Interviewer: The target is the phage protein Gp138 N-terminal domain-containing protein.

Its sequence: MAQLDKSLNGWLENALRQLHTATIGRVTSYDKDRRRATIQPLIMQKMMSSAPSPHAVLTDVPVLFQRYEVDGTEKEYVPAIQQGDVVLLVCVERAMDQSLNGAMAYPDSRRRHSLADAVVVGVIT

The starting minibinder: SHNDFISNENMLKLTKRVIDAYENGGDPVKVFEDLLNEQVEKHGYSKKEAERHIKMAKSLKTEEERKEFIDIMKILRFLMMLILAQQ

Predicted structure:
């Protein structure tokens, strides 16, 4: 095991890095009516060369909003996302598109931990 | 090291072929060596890295060690399948 780990660890580590959990991105545009953003991921990837490269732009990214009850009154805190904001993205474990309207679904896609399933959860700067 | 990366598609191919060789009574270490040498010749993979991996594979003496090697190939195959399904 130890010799196998030393030899093959780089391949395992590289594979694991390609599964995404959370990352940061810059908002390139925001559709307030749909609460969907276009996001440039900011943490670069390293592929076949030693030079880092950017991830592809993410389109149609849902943006989280909040509802609160204050003294019996419901308040909705809509996101004030604007171009240039740096946001935190959380990647859903499986394809989420069939369940965003509240339906239970087993996803058609085999995607796992993908940037394609990112949600904006907040503005950092 | 310079170019120590194997593409996801080629890693899937490599791991499948090595596993198949083991399961069909073939020589998985020979298949591993041949496929790594192919990566060097056709895809620019580092010769030093390939020699290091091949030396490790050739050093496996017991059936337990060889099974461990195959188990890692199965893990890599699974991870490559997950990653390639992201598209």
């Amino acid at each position: 095991m130890a010799q196998l780990d030393k030899s093959l660890n780089g391949w395992l580590e590289n594979a694991l890095r390609q599964l995404h959990t959370a990352t940061i991105g810059r908002v390139t545009s925001y559709d307030k009516d749909r609460r969907r953003a276009t996001i440039q991921p900011l943490i670069m990837q390293k592929m076949m060369s030693s030079a880092p490269s950017p991830h592809a732009v993410l389109t149609d990214v849902p943006v989280l909003f909040q509802r609160y009850e204050v003294d019996g009154t419901e308040k909705e805190y809509v996101p004030a996302i604007q171009q240039g904001d740096v946001v935190l993205l959380v990647c859903v474990e499986r394809a989420m598109d069939q369940s965003l309207n509240g339906a239970m679904a087993y996803p058609d896609s085999r995607r796992r931990h993908s940037l394609a399933d990112a949600v904006v959860v907040g503005v950092i700067t | 090291s310079h170019n120590d990366f194997i593409s996801n598609e080629n890693m899937l191919k490599l791991t499948k072929r090595v596993i198949d060789a083991y399961e069909n009574g073939g020589d998985p270490v020979k298949v591993f060596e041949d496929l790594l040498n192919e990566q060097v010749e056709k895809h620019g993979y580092s010769k030093k890295e390939a020699e290091r991996h091949i030396k490790m594979a050739k050093s496996l003496k017991t059936e337990e060690e060889r099974k461990e090697f195959i188990d890692i190939m199965k893990i890599l195959r699974f991870l490559m399948m997950l990653i390639l399904a992201q598209q």

Designer: All structures and binding effects here are model predictions, and experiments could show something different.

Interviewer: The first round makes two replacements in the binder, F5L and Q86G. Loop residue F5 lies against target N14, M47 and M48, while Q86, in helix 4, hydrogen-bonds to the backbone of target Q18 and R112 and touches S114. What happens?

Designer: Predicted affinity is higher, and this becomes the template. L5 meets target N14 and K46, while G86 only grazes R110 and R111. Smaller residues may fit more easily, but neither replacement can be credited alone.

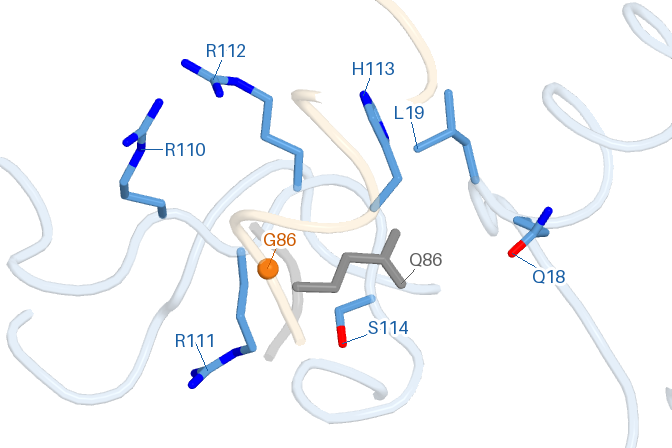
Q86G near target Q18, R112 and S114, with the old side chain gray, the new orange and target residues blue. The close-ups each come from a single predicted structure, whose polar contacts are dashed; only those that persist from model to model count as bonds in the text.

Interviewer: Next come L5Q and M11L. Binder M11, in helix 1, rests on target W11, and L5 on N14 and K46.

Designer: The pair lowers predicted affinity. L11 still reaches target W11, but Q5 trades its predecessor's partners for M47. Polar glutamine may suit this spot less well, though M11L could also be responsible.

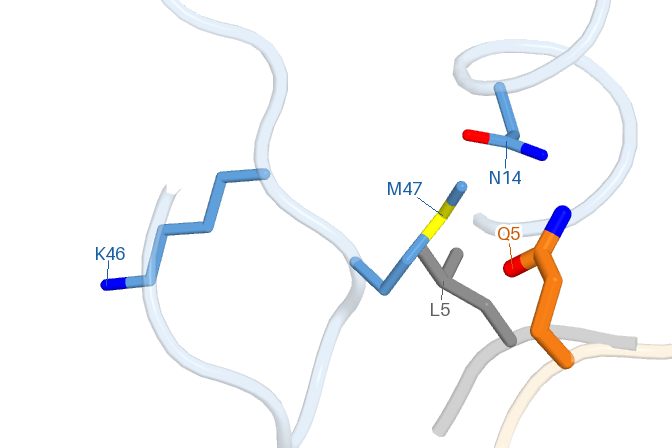
L5Q with target N14, K46 and M47.

Interviewer: What about R52N with G86D? Binder R52, in helix 3, hydrogen-bonds to the backbone of target K6, and G86 makes only glancing contact.

Designer: Predicted affinity is about the same, so the template stays. N52 just brushes target S7, and D86 sits against R111. The lost hydrogen bond may matter little, or the aspartate may offset it.

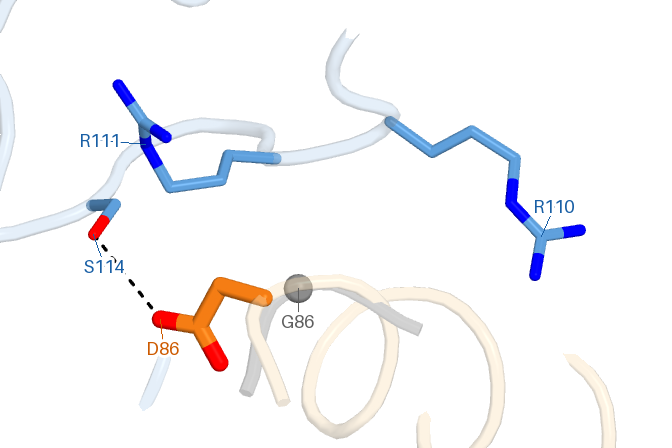
G86D with target R110, R111 and S114.

Interviewer: Now S7V, in the binder's opening loop, where the serine touches target M48.

Designer: Predicted affinity is far lower, and the complex has no reliable arrangement. Branched, nonpolar valine might disturb the turn into helix 1, but the contacts don't establish that.

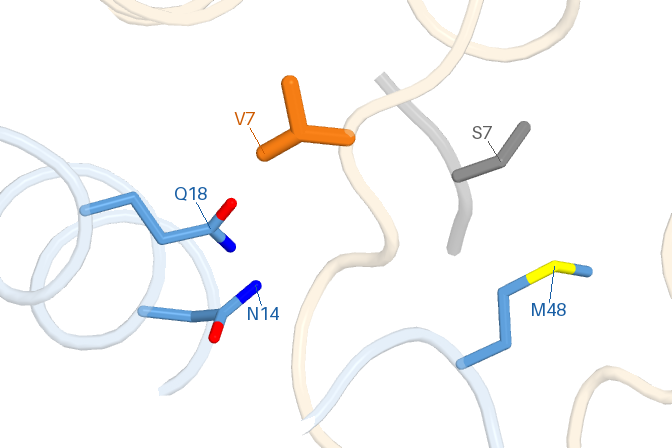
S7V with target N14, Q18 and M48.

Interviewer: And E68S? This helix 4 glutamate leans on target M1.

Designer: It leaves predicted affinity essentially unchanged, and we keep the template. Serine hardly reaches target M1 or L4, which suggests that the longer side chain contributes little.

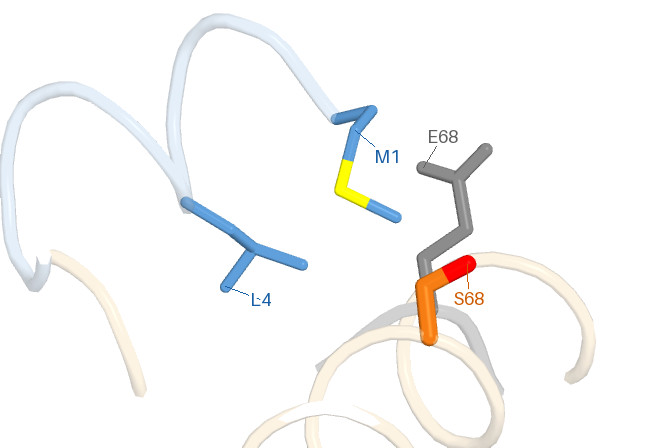
E68S with target M1 and L4.

Interviewer: The next round combines N3D and M80R. The binder's loop residue N3 contacts target M48, and M80 in helix 4 contacts A15.

Designer: That gives lower predicted affinity. D3 meets target S49 and hydrogen-bonds to the S50 backbone, while R80 keeps A15 and bonds to the W11 backbone. Those bonds may not repay the cost of placing charge near a nonpolar surface.

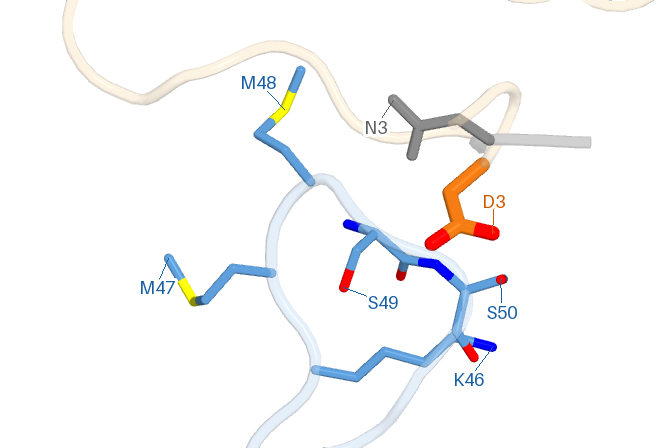
N3D with target M48, S49 and S50.

Interviewer: Then L5F with I83L. Binder L5 touches target N14 and K46, and I83, in helix 4, touches A15 and Q18.

Designer: Predicted affinity comes out lower. F5 lies on target N14 and M47, and L83 adds L19 to the isoleucine's partners, so lost contact doesn't readily explain it. The result fits a preference for leucine at binder position 5 without isolating it.

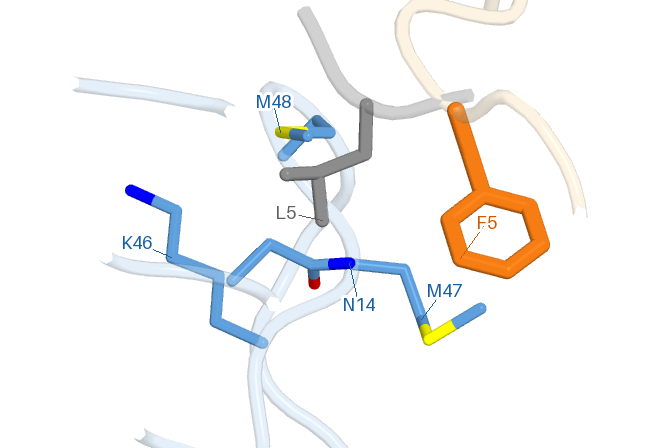
L5F with target N14, K46, M47 and M48.

Interviewer: How about L82D alone? That helix 4 leucine sits against target R112.

Designer: With it, predicted affinity is higher, and it joins the template. D82 forms salt bridges with target R110 and R112, while binder M81 and A85 gain contact with R110 and R111 respectively. A negative side chain probably complements this arginine-rich loop as leucine cannot.

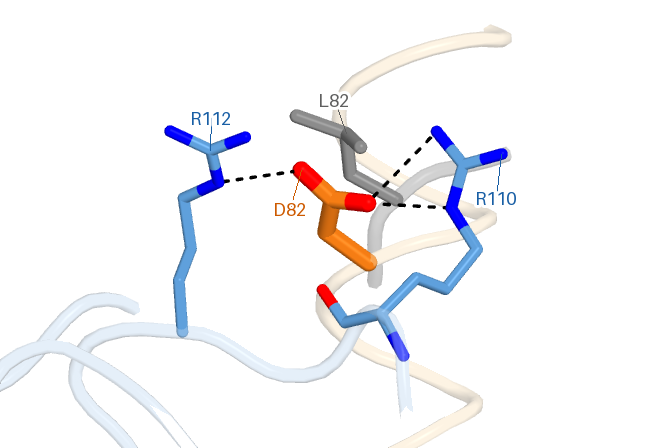
L82D with target R110 and R112.

Interviewer: Next are I72A and D82V. Binder I72, in helix 4, covers target L4 and L8, and D82 holds those salt bridges.

Designer: Together they make predicted affinity lower. V82 touches target R112 but cannot pair with its charge. A72 scarcely reaches target L8, which binder M56 and F69 also lose, although M73 gains it. Either the missing charge or the reduced hydrophobic bulk could be the cause.

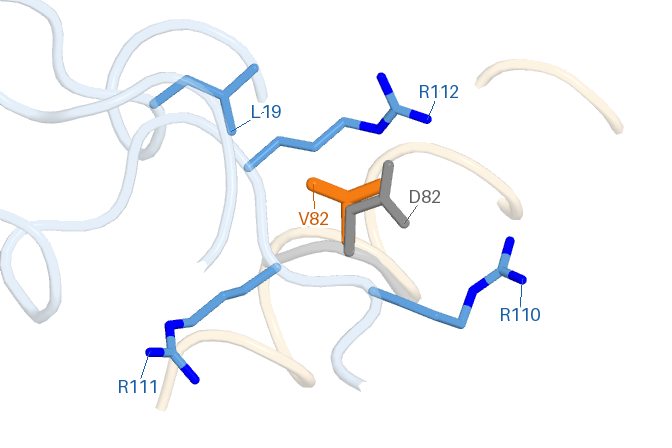
D82V with target L19, R110 and R112.

Interviewer: What does L79R do? The binder's leucine, also in helix 4, rests on target A15.

Designer: It lowers predicted affinity. R79 reaches target A15 and L19, but binder I83 loses both. Arginine may crowd out its neighbor while bringing charge to a nonpolar patch.

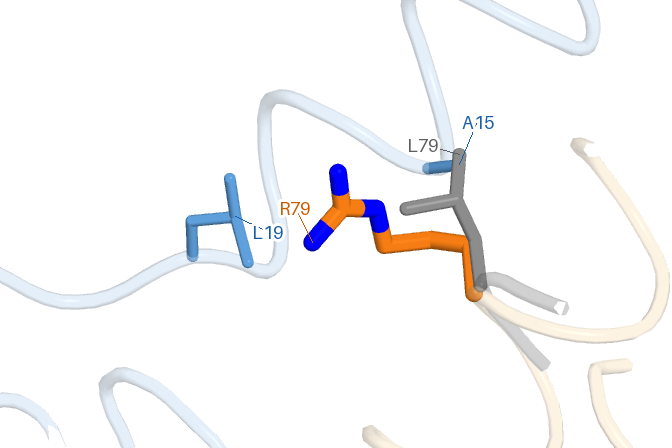
L79R with target A15 and L19.

Interviewer: Now E65Q and I72V, both in binder helix 4. E65 grazes target L4, and I72 contacts L4 and L8.

Designer: There is no real change in predicted affinity, so neither is kept. Q65 still grazes target L4, and V72 retains only L8. Valine apparently supplies enough hydrophobic bulk in this pairing.

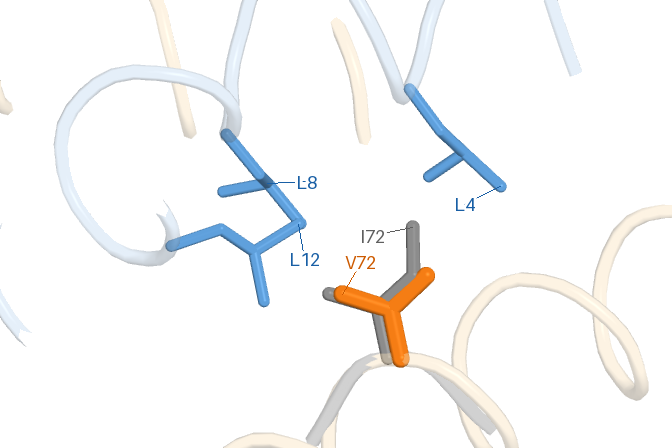
I72V with target L4, L8 and L12.

Interviewer: And F69T? That ring on binder helix 4 lies against target L4 and L8.

Designer: Predicted affinity ends up far lower, with no dependable placement of the binder. Threonine is probably too small and polar to cover those leucines, and the ring may also support the binder's own fold.

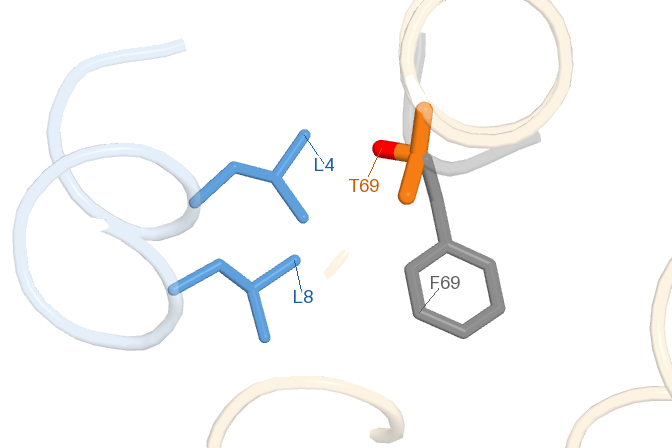
F69T laid onto the earlier design's pose, with target L4 and L8.

Interviewer: At the binder's tip come G86A and Q87D. G86 lightly touches target R111, S114 and A116, and Q87 brushes Q18.

Designer: Far lower predicted affinity follows. A86 meets target R111 as binder A85 loses it, and D87 has no lasting partner. These small shifts don't explain so large a drop. Aspartate was tolerated at position 86 alongside R52N, so we can't call glycine essential.

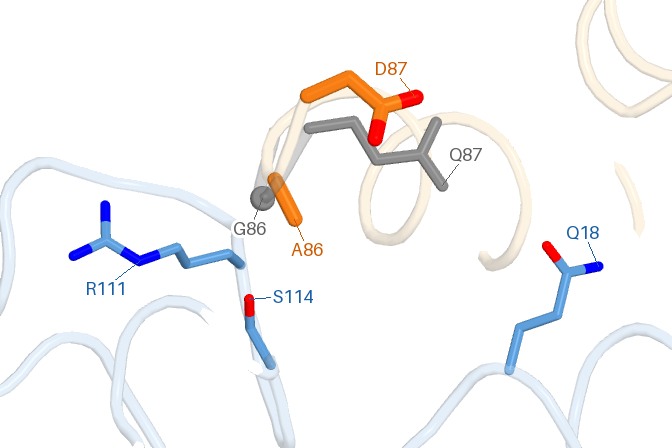
G86A and Q87D with target Q18, R111 and S114.

Interviewer: Then D4N with F78E. The binder's loop residue D4 has no consistent target contact, and F78, in helix 4, skims target R110 and R112.

Designer: Predicted affinity is higher, and both enter the template. E78 makes a salt bridge and a backbone hydrogen bond with target R110, while N4 only grazes W11. The added charge pairing is the likelier reason, though the replacements aren't separated.

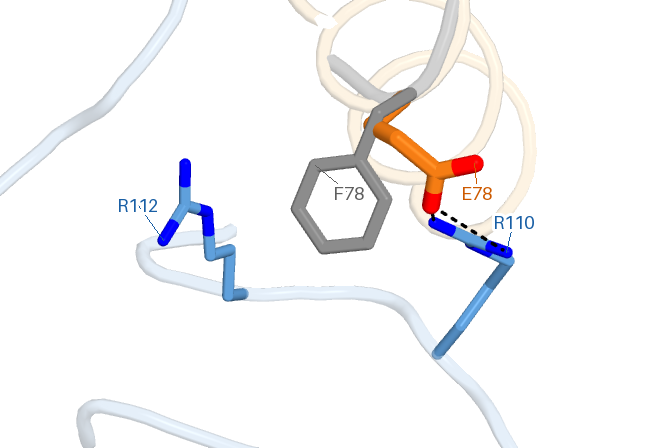
F78E with target R110 and R112.

Interviewer: What about L36K and E78L? Binder L36, in helix 2, rests on target W11, and E78 pairs with R110.

Designer: Predicted affinity is far lower, and no trustworthy complex emerges. Lysine puts charge into the hydrophobic surroundings of target W11, and leucine cannot form the salt bridge. Either or both could account for it.

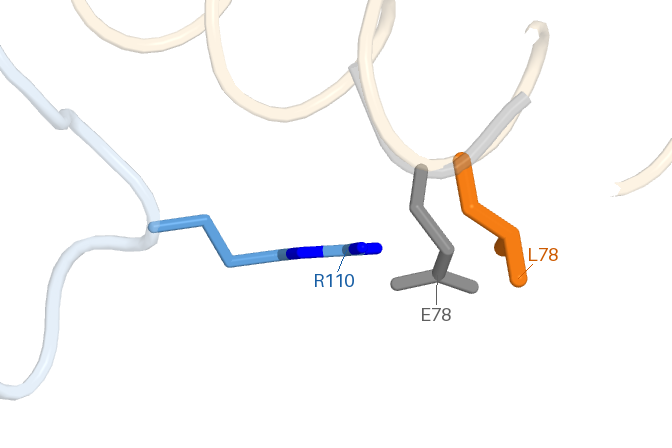
E78L with target R110.

Interviewer: And D82L? The binder's aspartate forms salt bridges with target R110 and R112.

Designer: On its own, it makes predicted affinity far lower. L82 touches target L19 and R112, but its bridges disappear, as does the one from binder E78 to R110. Binder M81 and A85 also lose their hold on the loop. As with L82D and D82V, the aspartate appears to anchor this region.

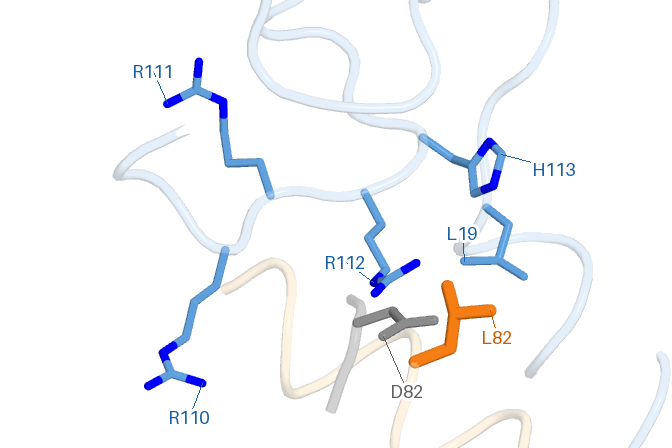
D82L with target L19, R110 and R112.

Interviewer: Which design is best overall?

Designer: The template carrying D4N, F5L, F78E, L82D and Q86G. Its predicted affinity is far higher than the starting design's, and its interface is modelled with confidence.

Its sequence: SHNNLISNENMLKLTKRVIDAYENGGDPVKVFEDLLNEQVEKHGYSKKEAERHIKMAKSLKTEEERKEFIDIMKILRELMMDILAGQ

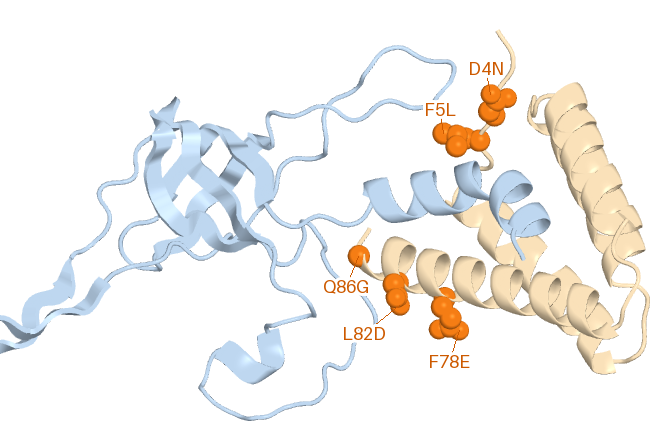
The whole final complex, with the target pale blue, the binder pale orange and side chains differing from the start as orange spheres.

Interviewer: So what does this target want from a binder?

Designer: The predictions favor hydrophobic cover for its helical face and negative charge for its arginine loop. Binder M56, F69 and I72 cover the patch formed by target L4 and L8, with the large ring at 69 especially favored. Binder I6, M11, F32, L36 and L76 surround target W11, while L79, M80 and I83 meet A15. Hydrogen bonds from binder N8 to target Q18 and H53 to target S7 are present too, though untested.

At target R110 and R112, aspartate at binder position 82 has the clearest support, and glutamate at 78 probably helps. Leucine at 5 and glycine at 86 are favored as a pair, while position 68 tolerates serine.

The predictions argue against a nonpolar residue at binder position 82, threonine at 69, valine at 7 and arginine at 79. Less certainly, they disfavor positive charge at 36 or 80, and the pairing of alanine at 86 with aspartate at 87.